Q: What surface does the binder cover? The target is a hemerythrin-like domain-containing protein from Myxococcota, possibly just one domain of it, and the design is an 85-residue minibinder.

Target sequence: MGLRAKFSEAHRRLEGVLDRLRRDEQQGSALASSFAMLDRSLRELFDEEEAYLLPRLRRTDPSEAAVLAGQHQALRARLAALRALVTAPIEGSPRGLLVADLMGELAAELRLHRERKEGFLYPWAEQHLGRYLTDSLTPPPPPEDAAPSLTRAAE

Starting binder: SLEDLGERLEELFDELEEFKEELEEGSEDSIYVDMYLAIIRYAMEKYETADKSDPKERARILQYIEFVHAMLKQTQRRQRRRRRR

The predicted pose of the binder on its target:
């Protein structure tokens, strides 16, 4: 599987996990556990792109690299707010409404961010980084719990 | 009313920062206050970018304020109990 397909499929799989969380209306510790897995996987994906893809993109298209890094920062802020809401030690009240509000915002931002990366970053990376196949230049795989063939279910 | 929401957000943010300064860095309560700040930062962003004439948007911002305010009060009560013998 090529680098483009690996990153794109990992991203789409995590969006699917988020969509299921939004539909299932999980509560309490089940919601916290499911969100923690998604949150960790998304942050690891962003970390890998920032470590291995964006520095190389910055050499040829620093403006696009800056836009993507800014989108990662905004997405991390959304994840932090969601993490706070999901783990807040207060019962009942409007928590469910606020979680649904933020999850919807996150889903929309993730979709636009993915579409941007699929339109440029991922094709560019496969074409330019795939040609330099060495141990130190091999593109990293997606995070382990977001591997292309796995999401929340066993293979 | 719109101006009131902006003032309430700023006051709550300042109150959270002030309370955090009273806490030991890295303590459990300091971590909770950082979580509340993350929520308030989102609410402030929503205040700046939302259609402020839309009553649904204003109601949602108020819900964030009230949620964080309740959380802050709960955390302050817990800290007071710890400081009492």
């Amino acid at each position: 599987m090529g680098l483009r397909a690996k990153f794109s499929e990992a991203h789409r799989r995590l969006e699917g996990v988020l969509d299921r969380l939004r539909r299932d209306e999980q509560q309490g510790s089940a919601l916290a556990s499911s969100f923690a897995m998604l949150d960790r996987s998304l942050r690891e994906l962003f970390d890998e792109e920032e470590a291995y893809l964006l520095p190389r993109l910055r050499r040829t298209d620093p403006s696009e690299a800056a836009v993507l890094a800014g989108q990662h920062q905004a997405l991390r802020a959304r994840l932090a707010a969601l993490r706070a809401l999901v783990t807040a030690p207060i019962e009942g009240s409007p928590r469910g409404l606020l979680v649904a509000d933020l999850m919807g915002e996150l889903a929309a931002e993730l979709r636009l961010h993915r579409e941007r990366k699929e339109g440029f970053l991922y094709p560019w990376a496969e074409q330019h980084l795939g040609r330099y196949l060495t141990d130190s230049l091999t593109p990293p795989p997606p995070p382990e719990d977001a591997a292309p063939s796995l999401t929340r279910a066993a293979e | 009313s719109l101006e009131d929401l902006g003032e309430r957000l700023e006051e709550l943010f300042d109150e959270l920062e002030e309370f955090k300064e009273e806490l030991e860095e890295g303590s459990e309560d300091s971590i909770y206050v950082d979580m509340y700040l993350a929520i308030i930062r989102y609410a402030m962003e929503k205040y700046e970018t939302a259609d402020k004439s839309d009553p649904k948007e204003r109601a949602r911002i108020l819900q964030y304020i009230e949620f964080v305010h309740a959380m802050l009060k709960q955390t302050q009560r817990r800290q007071r109990r710890r400081r009492r013998r």

A: It covers two helical stretches and the loop between them. The target offers a nonpolar patch including Ala84, Leu85, Leu98 and Leu102, with Ala88, Pro89 and Ile90 in the loop and charged Arg78, Asp101 and Glu105 nearby. The binder's second and third helices lie against it. All structures and binding effects here are predicted by computation, and none is measured in a laboratory.

Q: Each trial builds on the current lead, the best design so far. What does Tyr64Met, in the third helix, do to the starting binder?

A: The modelled interaction gets much weaker. Tyr64 rests against the target's Leu98 and hydrogen bonds to its Asp101. Methionine has neither the ring nor the hydroxyl, and the variant cannot be placed reliably on the target.

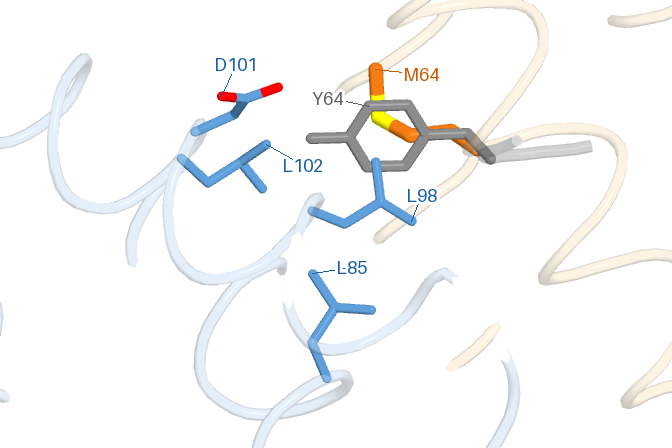
Tyr64Met is shown with the old side chain in gray, the new one in orange, and target residues Leu85, Leu98, Asp101 and Leu102 in blue. Here and below, any dashes link polar atoms that lie close in one sampled model; some don't hold up in repeat predictions, and the text doesn't count them.

Q: What about its neighbor, with Gln63Lys?

A: That weakens the modelled interaction. Both side chains only graze the target's Leu97 and Leu98. Elsewhere, binder Arg60 and Gln74 gain contacts, but Lys46 loses its salt bridge to target Asp101, and Phe67 and Met71 leave target Ala88. The cost may therefore be indirect.

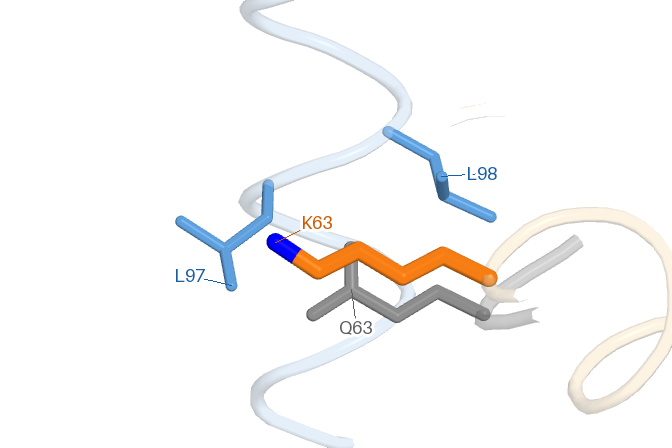
Gln63Lys appears beside target residues Leu97 and Leu98.

Q: How do Ala38Trp and Ile39Trp fare together in the second helix?

A: The modelled interaction comes out weaker. Position 38 trades the target's Ala80 for Arg78, Ala81 and Leu102. Position 39 keeps target Ala84 and Leu85, adding Leu98 and a hydrogen bond to the Ala81 backbone. However, the binder's Glu45 and Lys46 lose their salt bridges, suggesting that the bulky rings disturb neighboring pairings.

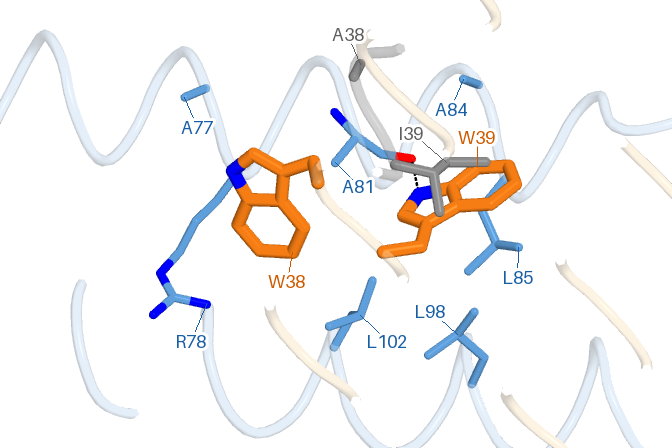
Ala38Trp and Ile39Trp are drawn with target residues including Arg78, Ala81, Ala84, Leu85, Leu98 and Leu102.

Q: And Met35Glu with Tyr42His, on the same helix?

A: This pair gives a weaker modelled interaction. Met35 lies against target Ala84 and Thr87, whereas glutamate touches Ala80 and Ala84 and pairs with Arg83. Histidine keeps tyrosine's contact with target Leu102, loses Arg78, meets Glu105 and hydrogen bonds to Asp101. The new polar contacts may not repay the lost packing.

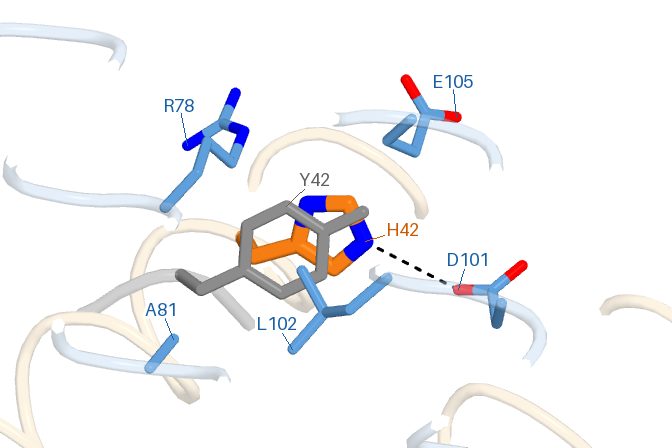
Tyr42His is shown among target residues Arg78, Ala81, Asp101, Leu102 and Glu105.

Q: What happens with Tyr42Asn and Tyr64Ile?

A: The modelled interaction becomes far weaker, with no dependable placement. The binder gives up one ring against target Arg78 and Leu102 and another against Leu98, and this trial cannot separate their costs.

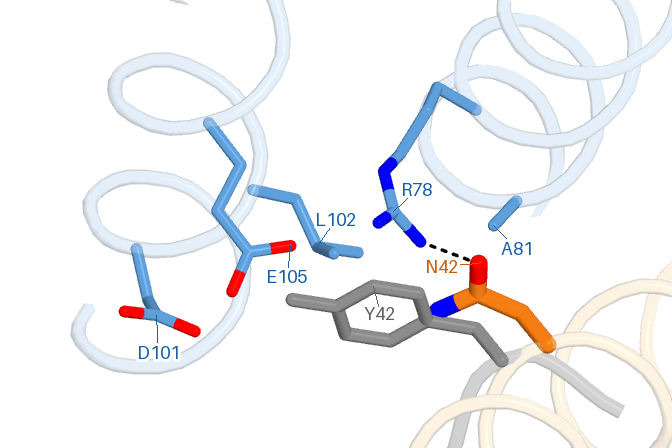
Tyr42Asn appears with target residues Arg78, Ala81, Asp101, Leu102 and Glu105.

Q: What does Arg60Leu do in the third helix?

A: It makes the modelled interaction stronger, and this variant becomes the current lead. Arginine forms a salt bridge with target Asp101. Leucine still touches that residue and adds the target's Leu97, while binder Tyr42 gains a hydrogen bond to Asp101. Nonpolar packing plausibly suits this spot better than a flexible charged side chain.

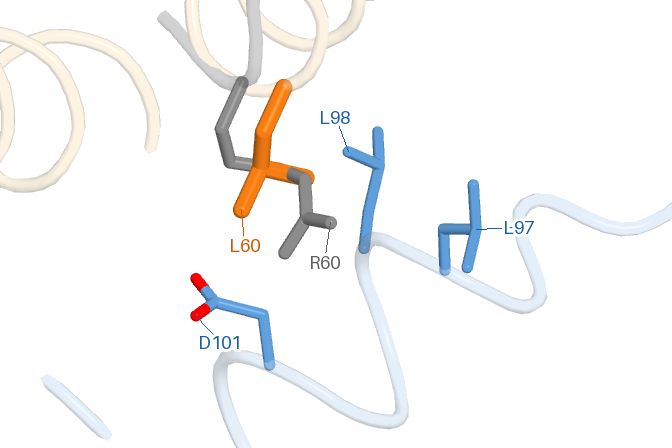
Arg60Leu is drawn beside target residues Leu97, Leu98 and Asp101.

Q: With Leu60 carried forward, how about Tyr64Leu and Phe67Trp?

A: The modelled interaction weakens sharply. In the current lead, Tyr64 hydrogen bonds to target Asp101 and the Leu98 backbone, while Phe67 nestles among target Leu85, Ala88, Ile90, Arg95 and Leu98. The variant has no trustworthy bound arrangement, so tryptophan's own effect is unclear.

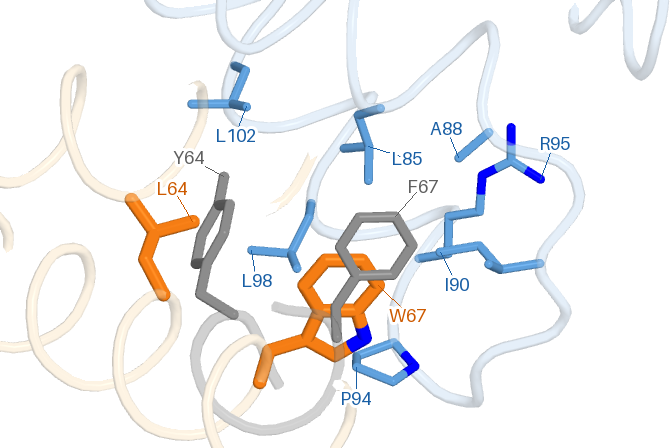
Tyr64Leu and Phe67Trp appear with target residues including Leu85, Ala88, Ile90, Arg95 and Leu98.

Q: And Tyr64Lys alone?

A: A much weaker modelled interaction results, again without a reliable placement. Lysine could in principle pair with target Asp101, but charge apparently cannot replace tyrosine's combination of ring packing and hydrogen bonding.

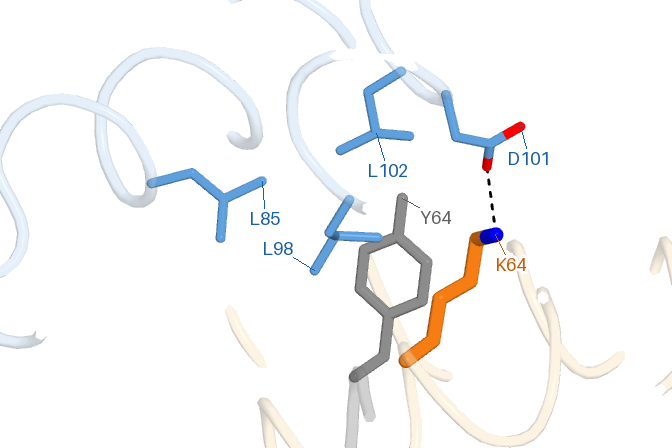
Tyr64Lys is shown with target residues Leu85, Leu98, Asp101 and Leu102.

Q: What comes of Ala38Asp with Phe67Tyr?

A: The modelled interaction gets stronger, and both mutations join the current lead. Position 38 keeps target Ala80 and loses Ala81. The ring at 67 loses target Ala88 but adds Ser93 and Pro94 to its other contacts. That wider reach may help, although neither mutation can be credited alone.

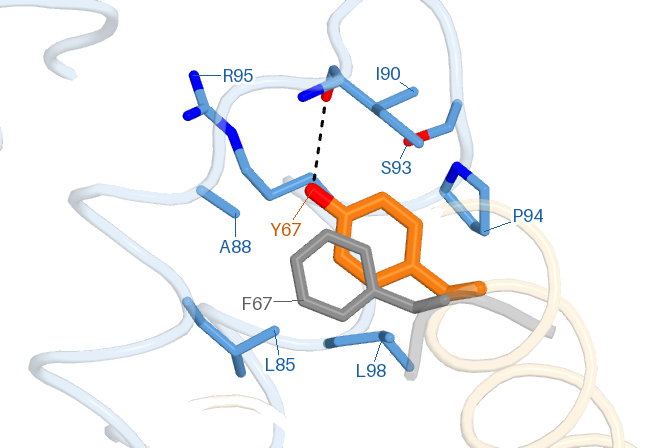
Phe67Tyr is drawn among target residues Leu85, Ala88, Ile90, Ser93, Pro94, Arg95 and Leu98.

Q: How does that design respond to Asp38Ser and Lys46Glu in the second helix?

A: Its modelled interaction gets far weaker, and its position on the target becomes uncertain. Asp38 touches target Ala80, and Lys46 pairs with target Asp101. Reversing the charge at 46 could turn attraction into repulsion, though the serine may also contribute.

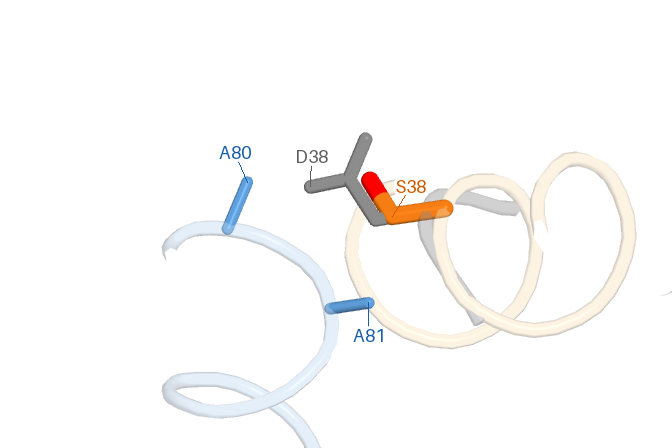
Asp38Ser, with the variant laid onto the earlier design's pose, appears beside target Ala80 and Ala81.

Q: What about Leu60Phe?

A: It greatly weakens the modelled interaction. Phenylalanine touches target Leu97 and Asp101 just as leucine does, so the contacts do not explain the loss.

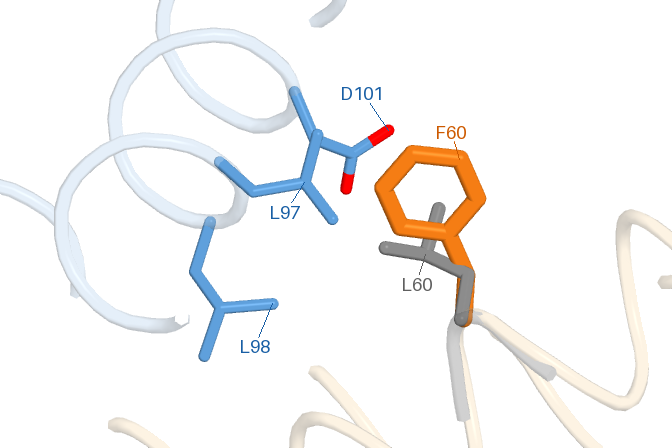
Leu60Phe is shown beside target residues Leu97, Leu98 and Asp101.

Q: Suppose Tyr42His is paired with Tyr64Phe?

A: The modelled interaction is much weaker. Histidine keeps target Leu102 and hydrogen bonds to Arg78, while phenylalanine lies against target Leu98 and Leu102. Both tyrosines' hydrogen bonds to target Asp101 disappear, as does the one to the Leu98 backbone. Those losses may outweigh a new salt bridge between binder Lys46 and target Glu105.

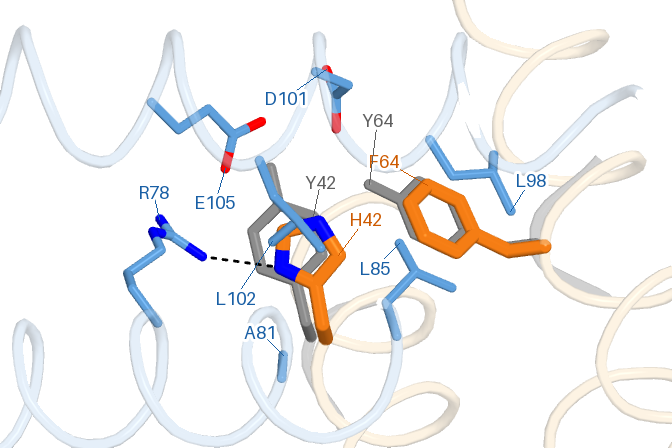
Tyr42His and Tyr64Phe are drawn with target residues including Arg78, Leu98, Asp101, Leu102 and Glu105.

Q: What do Met35Leu and Gln63Arg do?

A: Together they leave the modelled interaction far weaker. Position 35 stays on target Ala84, and position 63 shifts from target Pro94 to Leu97. The target's Glu105 loses binder Tyr42 and pairs with Lys46. These modest shifts do not readily account for so large a drop.

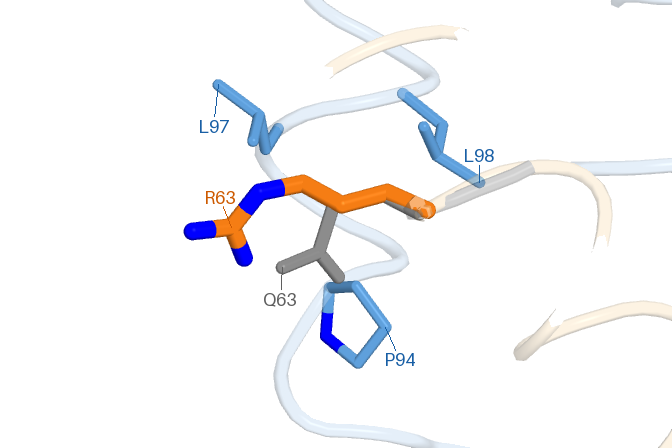
Gln63Arg appears with target residues Pro94, Leu97 and Leu98.

Q: And Ile39Leu with Lys46Asp?

A: The modelled interaction weakens greatly, and the binder sits differently. Position 39 leaves target Ala84 and Leu85 and only brushes His128. Position 46 swaps target Asp101 for salt bridges with the target's Arg56 and Arg59. An acid at 46 again seems ill suited to the original site, though it is not tested alone.

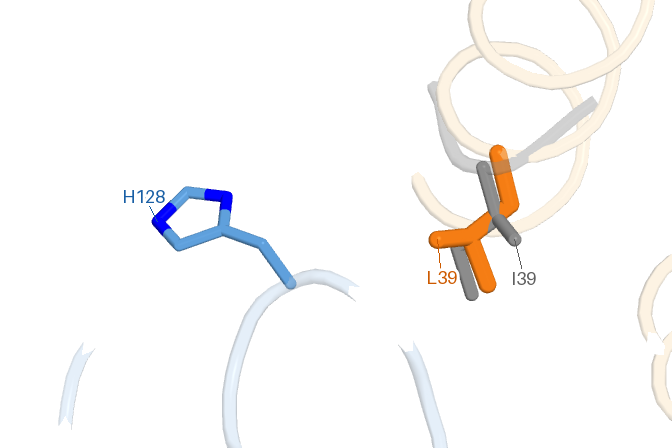
Ile39Leu, with the old binder laid onto the new pose, is shown near target His128.

Q: How do Leu60Tyr and Tyr67Val turn out?

A: They make the modelled interaction much weaker, and no convincing complex emerges. Valine is probably too short to span target Leu85, Ile90 and Leu98 as Tyr67 does. Tyrosine at 60 also brings a ring to the spot beside target Leu97, where phenylalanine fares poorly.

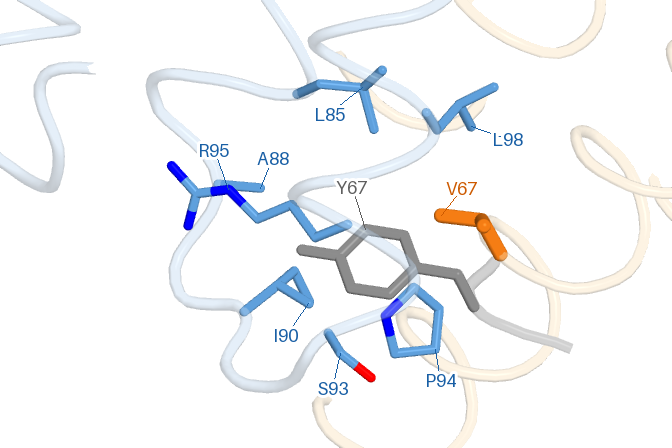
Tyr67Val is drawn among target residues including Leu85, Ile90, Pro94, Arg95 and Leu98.

Q: What about Tyr42Glu with Gln74Trp, farther along the third helix?

A: The modelled interaction gets far weaker, leaving the new contacts uncertain. Gln74 only skims target Pro89, whereas Tyr42 meets target Arg78, Asp101, Leu102 and Glu105. Glutamate there may be repelled by the two acids, but a cost from tryptophan cannot be excluded.

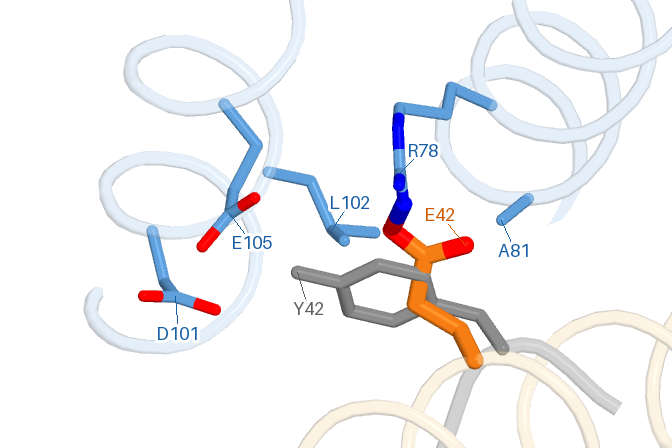
Tyr42Glu appears among target residues Arg78, Ala81, Asp101, Leu102 and Glu105.

Q: What follows from Thr49Arg in the second helix and Met71Leu in the third?

A: The modelled interaction grows stronger, so both enter the current lead. Thr49 has no consistent contact, while arginine reaches target Glu105 for a salt bridge, despite approaching the like-charged Arg78. Met71 touches target Ile90, while leucine also covers Ala88 and Pro89. The added charge pair, the broader loop packing or both could be responsible.

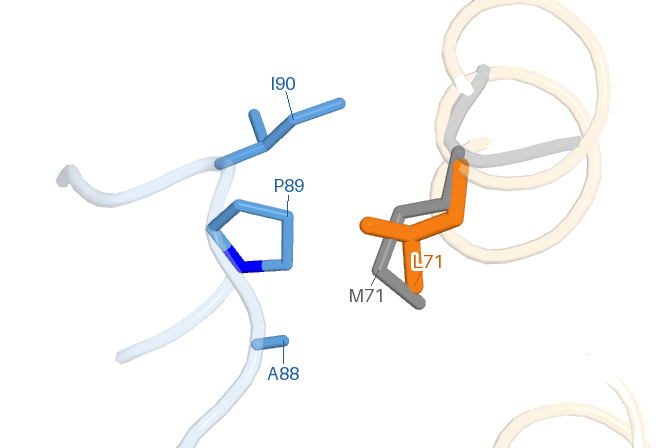
Met71Leu is shown against target residues Ala88, Pro89 and Ile90.

Q: And Tyr42Phe with Arg58Met, a third-helix mutation?

A: The modelled interaction is essentially unchanged, and the current lead stays. Phenylalanine keeps the packing against target Arg78, Leu102 and Glu105 without the hydrogen bond to Asp101, and binder Lys46 gains a salt bridge to Glu105. Neither residue at 58 makes a lasting contact. The ring at 42 seems to matter more than its hydroxyl.

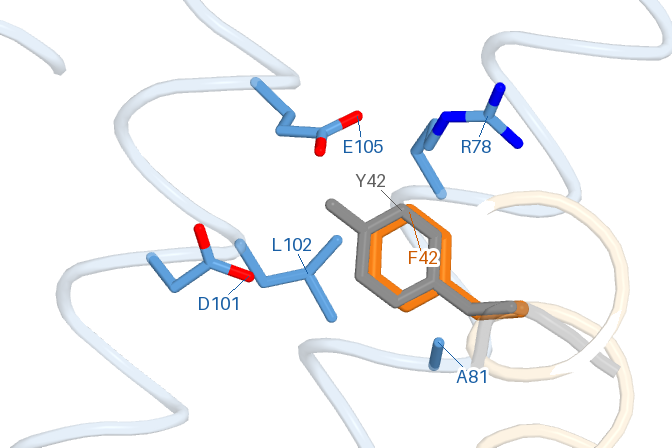
Tyr42Phe is drawn with target residues Arg78, Ala81, Asp101, Leu102 and Glu105.

Q: What does Leu71Phe do?

A: The modelled interaction becomes much weaker. Phenylalanine retains target Ile90 but loses Ala88 and Pro89, and binder Tyr67 also loses Ala88. Although the binder's Tyr32 and Tyr36 pick up loop contacts, the larger ring appears to fit this loop poorly.

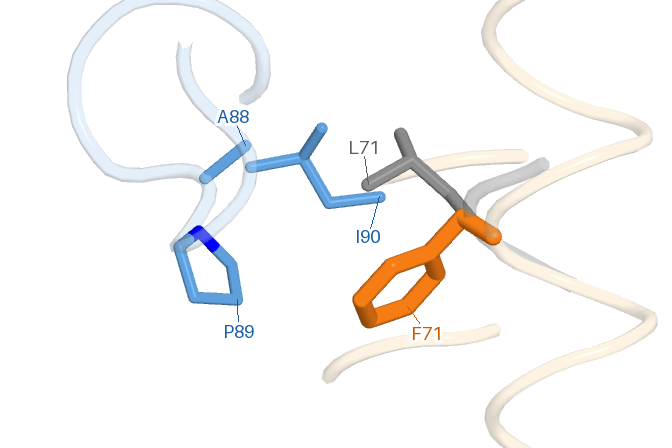
Leu71Phe appears against target residues Ala88, Pro89 and Ile90.

Q: Which design is best overall?

A: The one carrying Ala38Asp, Thr49Arg, Arg60Leu, Phe67Tyr and Met71Leu. Its modelled interaction is far stronger than the starting binder's, and its interface is predicted with confidence.

Final binder: SLEDLGERLEELFDELEEFKEELEEGSEDSIYVDMYLDIIRYAMEKYERADKSDPKERALILQYIEYVHALLKQTQRRQRRRRRR

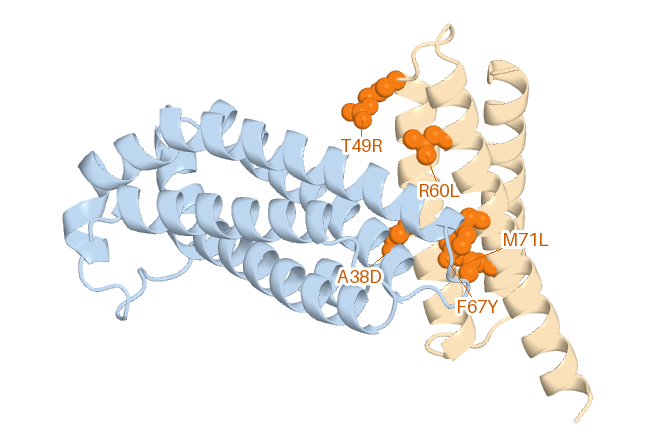
The whole final complex shows the target in pale blue and the binder in pale orange, with side chains that differ from the start as orange spheres.

Q: What does this target want from a binder?

A: The predictions favor an aromatic core at binder positions 42, 64 and 67. Tyr64 has the clearest support, packing against target Leu98 while hydrogen bonding to that residue's backbone and to Asp101. Every variant replacing it has much weaker predicted binding. Positions 42 and 67 appear to accept tyrosine or phenylalanine.

Around that core, the favored design uses aliphatic side chains: Ile39 on target Ala84 and Leu85, Leu60 beside target Leu97, and Leu71 against the loop. Its Glu45, Lys46 and Arg49 complement the target's Arg78, Asp101 and Glu105, respectively.

The predictions disfavor phenylalanine at binder positions 60 and 71, and lysine at 63. Less certainly, because the evidence comes from paired mutations, they also disfavor acids at 46, tryptophans at 38 and 39, and smaller or more polar replacements for the ring at 42.